Designing a minibinder against ribosomal protein uL22

A tyrosine flanked by arginines on an accessible β-strand is the most distinctive residue of this site on uL22, a protein of the bacterial large ribosomal subunit. Beside the strand runs a helix bearing aliphatic, small polar and lysine side chains.

Target sequence: MEVKAQLRYARITARKMRLVAGLCKGMPVEKASYQLRFSPKRGAKVMSGLLDSAVSNAKEKGGIDVDNLYVKNILVDTGPMLKRFIPRSQGRATPVLKRMCHVTMILDEAK

Starting binder sequence: SEEEEERELMMRLLDIGEEMGFKLVVVIELDGKLEILAYFKGKPLKIKIPLSLPAEEIIERPKKAMEEFIRENQ

Backbone model:
């Protein structure tokens, strides 16, 4: 039985988030959690939060052996890009682009 | 469209969290339910959002929870 969780609107580029995904893809959830906690990368914190929420949801559903869960897949997509402006002198504004990503995490029981 | 309106609403909520001093403010979707994950002084706050609420409540409930969390962790 698969458990699916999605994280949306992370203010981290998809490229950087895919590097974080590499720390946990294919791994048992216990090992993945450990790797995310010790990573200094900004995306690791939000990914750890996503993993924790997915595991907690699996526990609440019942019928799932949580000790046998692993990270089956992580999909990282580009999200919307926001255009923001910073006020400058003489009535000018400097555009700033805010890149985002969405992450889909899929847990499954091993075997 | 309704998807674009939801996006704008979520973006407003994430901006509000950042203005209040929260970091890494994101939306998590699980089994059709939404929750907000945000960090204040390194501590996580998770806020569940019932999707049946009016748009005003979808903003105000997490905002109140964030205000309370700040007060508790000053």

The 74-residue binder pairs its first strand with the backbone of target Q6 and R8. Its first helix covers the tyrosine, Y9, and its second strand faces the target helix. All structures and mutational effects described here come from computation, not from laboratory measurement. Each mutant is compared with the parent sequence, meaning the best design up to that point.

(1) M10F with E35V leaves predicted affinity about the same. In the binder's first helix, F10 lies against target R8 and Y9, where methionine only grazed Y9. On the second strand, valine cannot make the hydrogen bond that E35 formed with target S53. Gain and loss may offset each other, and neither mutation is kept.

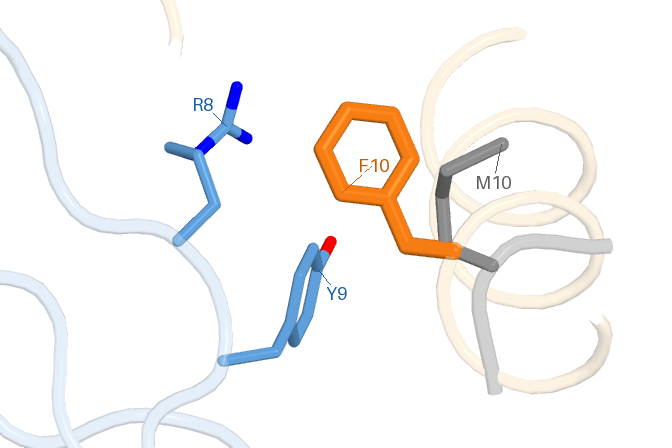
M10F beside target R8 and Y9, with the old side chain in gray, the new one in orange and target residues in blue. Each close-up shows one of several predicted models, with close polar atoms joined by dashes; the text follows the consensus of the predictions, so the two can differ.

(2) With V25Q, predicted affinity falls sharply. The loop valine only brushes target Y9, and glutamine finds no lasting partner. Binder L14 and V27 also lose their packing against Y9, suggesting an indirect disturbance, although the contacts at position 25 itself do not explain so large a drop. The parent sequence stands.

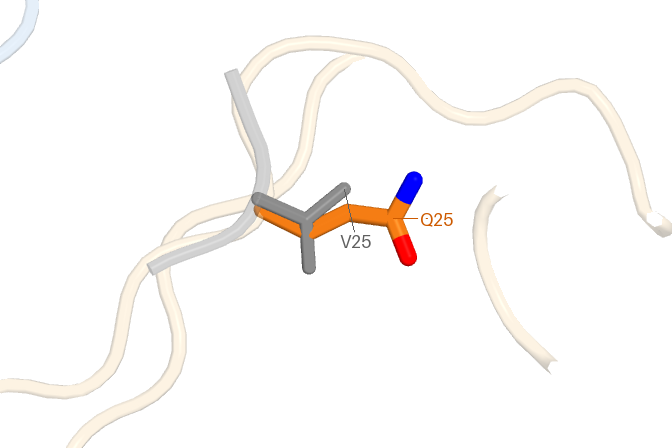
V25Q in the binder, with no target residue near enough to be drawn.

(3) L30F makes little difference to computed binding. Leucine on the binder's first strand touches target A5, S53 and N57; the larger ring leaves S53 and extends to V3, K4 and A58. Hydrogen bonds from binder D31 and Y39 disappear, perhaps cancelling the benefit of wider coverage. The mutation is not retained.

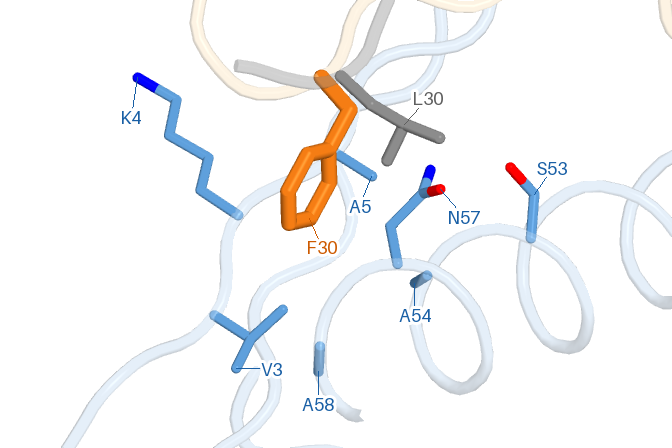
L30F among target V3, K4, A5, S53, N57 and A58.

(4) The mutant combining R7E, L24D and V25Q is expected to be a stronger binder. Binder residue 7 shifts from target Y9 to P80, while Q25 only skims Y9. In the loop, D24 replaces leucine's packing against target R42, K45 and V46 with a salt bridge to K45. Added negative charge plausibly suits this basic surface, though no single mutation can be credited. All three enter the parent sequence, including V25Q, which was harmful alone.

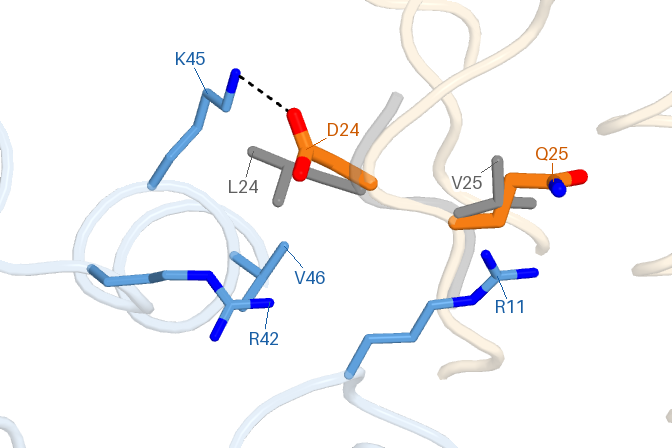
L24D and V25Q near target R11, R42, K45 and V46.

(5) G17A raises predicted affinity. Neither residue makes steady contact with the target, but alanine favors helical structure more than glycine and may stabilize the binder's first helix. Along that helix, E7 now meets target Y9 and D15 regains a salt bridge to target R11. A17 is carried forward.

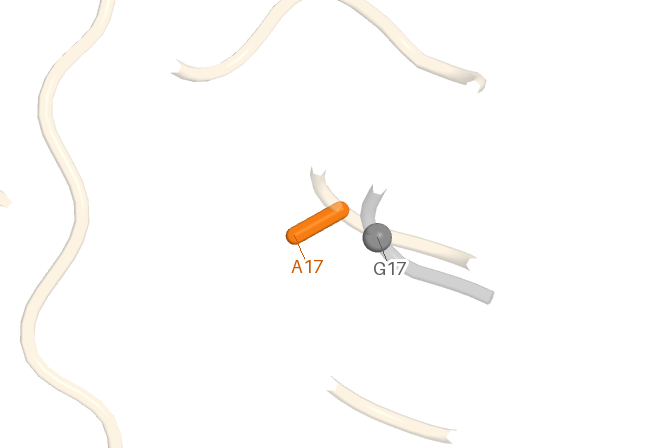
G17A in the binder, with no target residue close enough to show.

(6) Predicted binding is far weaker with M11G, D24T and K46R. In the parent sequence, M11 nestles among target Y9, L82 and M100, D24 lightly touches target K45 and V46, and K46 hydrogen-bonds to target S53. The mutant cannot be placed reliably, so its contacts are unknown. Removing methionine from a hydrophobic patch is a plausible but unisolated cause, and the set is discarded.

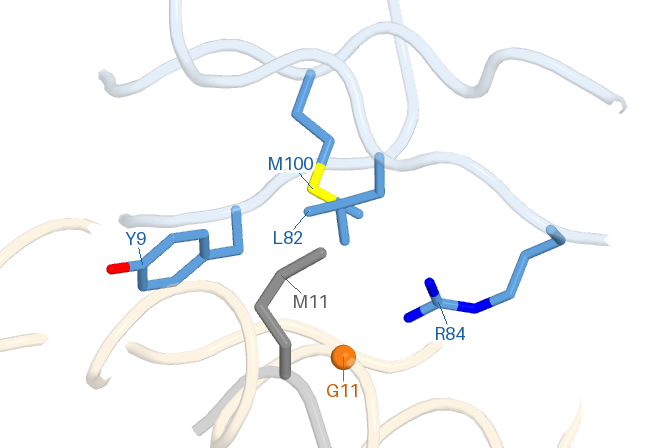
M11G with target Y9, L82, R84 and M100.

(7) With M11K alone, computed binding goes down steeply. Again, no dependable complex emerges. Lysine is about as long as methionine, but its charged tip probably fits poorly among target Y9, L82 and M100, on a surface already rich in positive charge. The binder keeps M11.

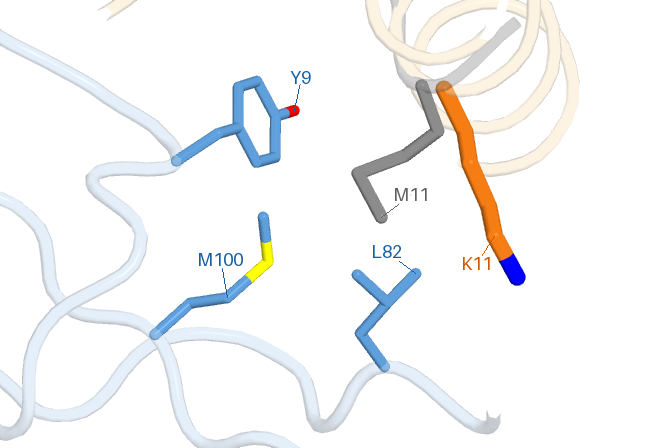
M11K, laid onto the parent's pose, with target Y9, L82 and M100.

(8) E29T is expected to bind about as well as the parent sequence. Threonine on the first strand preserves the backbone hydrogen bond with target Q6 but gives up the salt bridge to R8. That bridge therefore seems dispensable, though a restored hydrogen bond between binder E35 and target S53 may compensate. E29 stays.

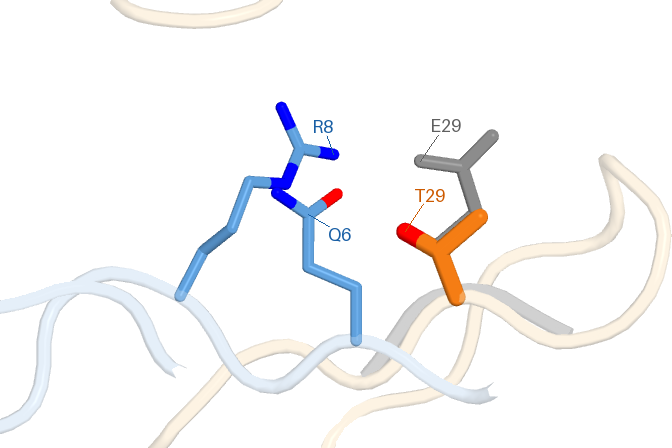
E29T opposite target Q6 and R8.

(9) Predicted affinity rises with V26G and L30F together. Glycine surrenders valine's close packing against target L7, A10 and V46, while F30 spreads over target V3, K4, A5, N57 and K61. On the binder's second strand, L37 gains target V46, and Y39 gains a hydrogen bond to the backbone of target G49. Removing valine may let the sheet settle differently, since L30F alone was neutral earlier, but V26G is not tested separately. Both join the parent sequence.

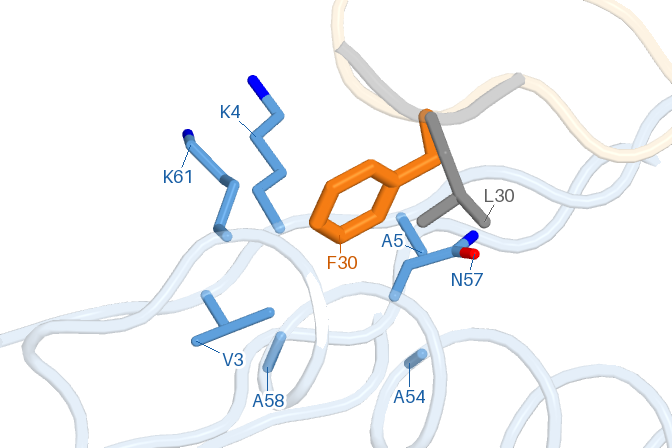
L30F with target V3, K4, A5, N57 and K61.

(10) I28Q with the reversion F30L leaves predicted binding essentially unchanged. Q28 trades isoleucine's packing against target L50 and S53 for a hydrogen bond to S53. L30 covers less of the target strand, but neighboring binder D31 recovers polar contacts with target N57 and K61. The arrangements appear comparable, and the parent sequence is retained.

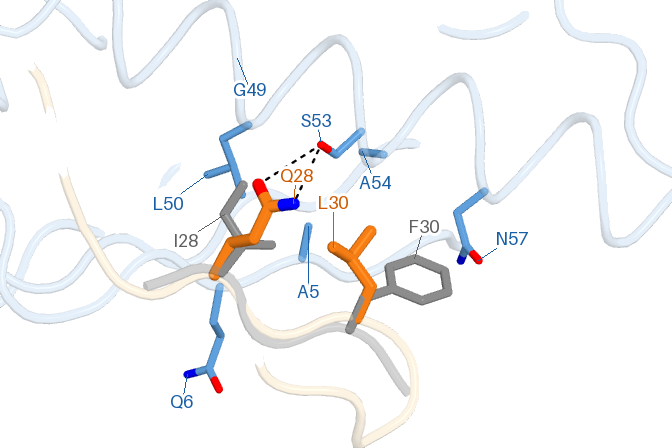
F30L and I28Q facing target A5, L50, S53, A54 and N57.

(11) E18D, I28Y and E29F give a mutant expected to be a much weaker binder. D18 still pairs with target R11 and adds R84, while F29 keeps the backbone bond to target Q6 but loses the R8 salt bridge. The bulky Y28 reaches target L7, V46, G49 and L50. It may crowd the interface, as binder L14 and V27 lose target Y9, but the effects cannot be separated. None is adopted.

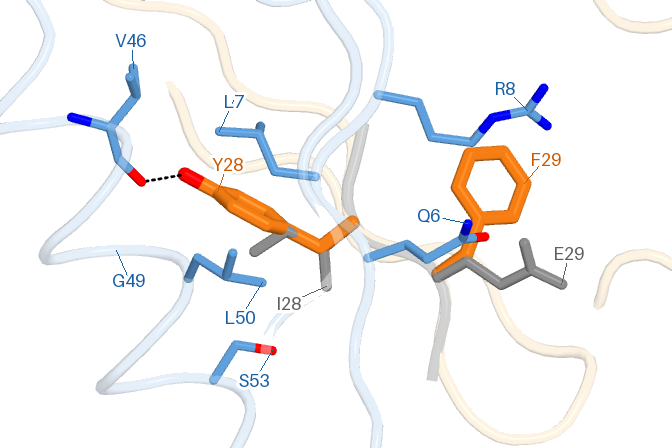
I28Y and E29F with target Q6, L7, R8, V46, G49 and L50.

(12) Computed binding drops greatly with E7Q, D31L and Y39G, and the mutant is set aside. In the parent sequence, E7 rests against target Y9, loop residue D31 hardly reaches target K61, and Y39 hydrogen-bonds to the backbone of target K45 and G49. Glycine cannot replace that tyrosine's ring or hydroxyl, which may matter most, but the mutant yields no trustworthy structure to confirm it.

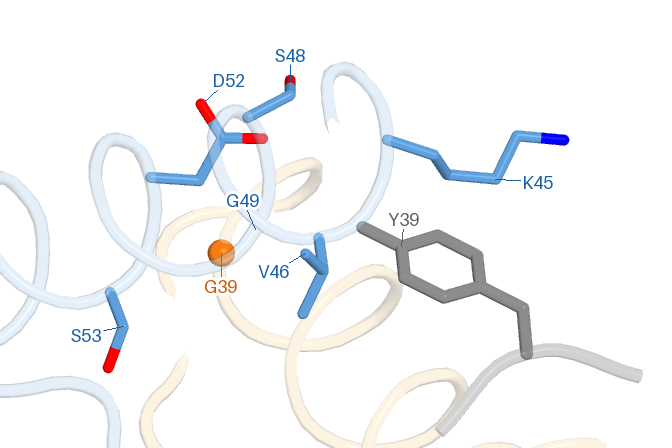
Y39G, laid onto the parent's pose, near target K45, V46, S48 and G49.

(13) Predicted affinity holds steady with E29Y, which is not kept. Tyrosine maintains the backbone bond to target Q6 and lies along R8 without the salt bridge. As with threonine, strand pairing seems to count for more here than charge.

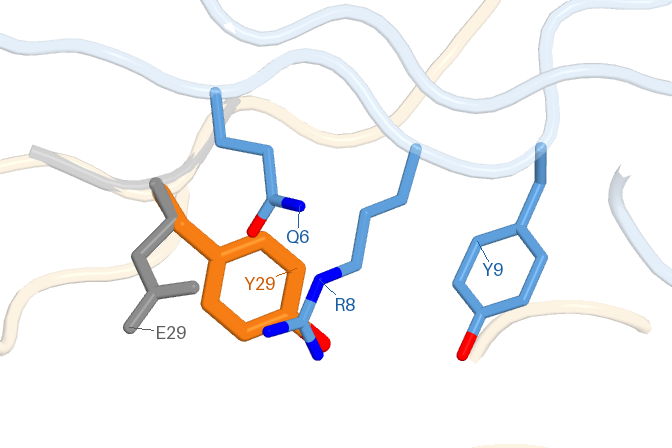
E29Y beside target Q6, R8 and Y9.

(14) D15I, E18F and D24F make predicted binding much weaker. The binder helix loses its salt bridges to target R11 and R84, and I15 and F18 make only glancing contact with target I86 and T94. Binder residue 24 moves from target K45 to Y9, while binder L14 loses Y9. Stripping acids from a face that meets basic residues probably costs electrostatic attraction, and all three mutations are dropped.

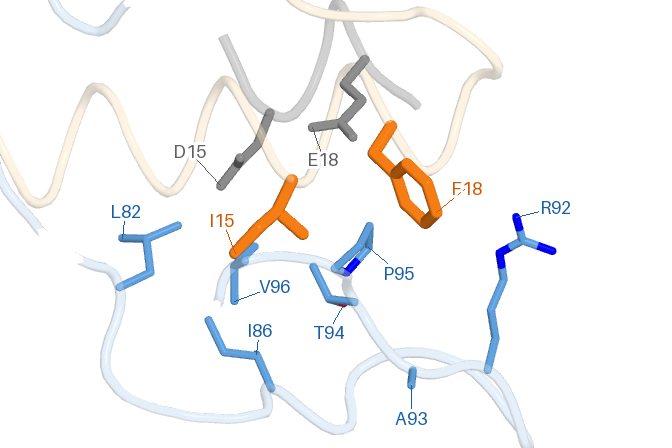
E18F and D15I near target L82, I86, R92 and T94.

(15) With Y39R, predicted affinity falls a long way. Arginine still lies against target K45 but lacks tyrosine's hydrogen bonds to the K45 and G49 backbone. It also brings positive charge next to a lysine, which may add repulsion. Y39 remains in the binder.

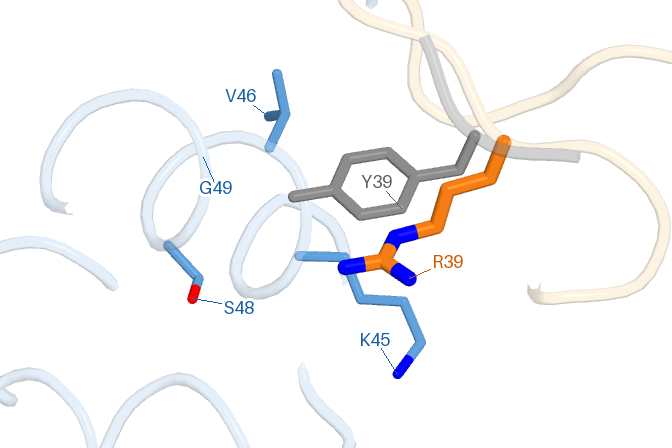
Y39R alongside target K45, V46, S48 and G49.

(16) E18W with G42Q produces no clear change in computed binding. Tryptophan rests against target R11 in place of the salt bridge, and Q42 in a binder loop hydrogen-bonds to target K45, which glycine scarcely reached. These contacts may make up for the lost charge pair. Neither mutation is taken up.

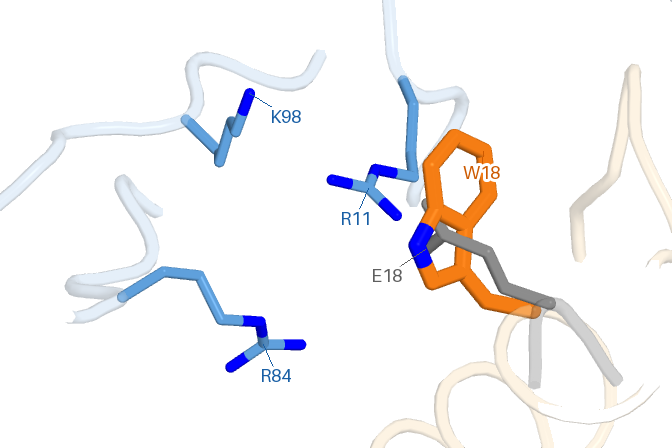
E18W with target R11, R84 and K98.

The best design is mutant 9, which carries R7E, G17A, L24D, V25Q, V26G and L30F. Its interface is modelled with confidence, and its predicted binding is far stronger than that of the starting design.

Final binder sequence: SEEEEEEELMMRLLDIAEEMGFKDQGVIEFDGKLEILAYFKGKPLKIKIPLSLPAEEIIERPKKAMEEFIRENQ

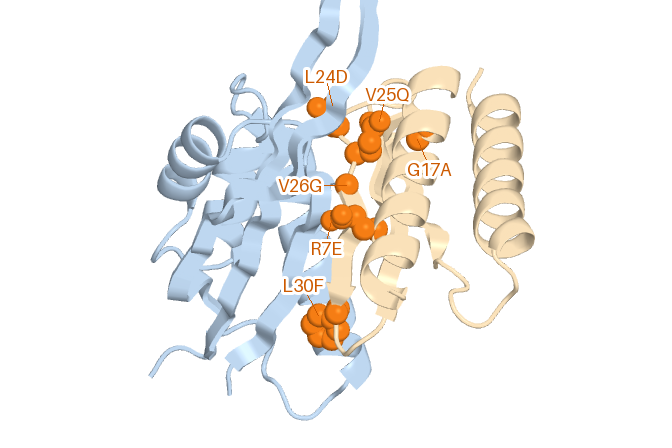
The final complex, with the target in pale blue, the binder in pale orange and side chains that differ from the start as orange spheres.

The predictions favor a binder that pairs its backbone, through V27 and residue 29, with target R8 and Q6, and surrounds target Y9 with the nonpolar side chains of M10, M11, L14 and V27. Single mutations most clearly support binder M11, which also reaches target L82 and M100, and binder Y39, which offers the target helix both a ring and a hydroxyl. Acidic residues at binder positions 7, 15, 18 and 24 appear collectively suited to the basic surface, although E18 is replaceable in at least one combination. Alanine is preferred to glycine at binder position 17, and G26 is favored in combination with F30.

Binder position 29 accepts glutamate, threonine or tyrosine, and position 30 leucine or phenylalanine. The predictions argue against positive charge at binder positions 11 and 39, and against introducing Q25 alone into the starting loop. Less certainly, because the mutations came in groups, they disfavor glycine at 11 or 39, a bulky ring at 28, and wholesale replacement of the acids with hydrophobic residues.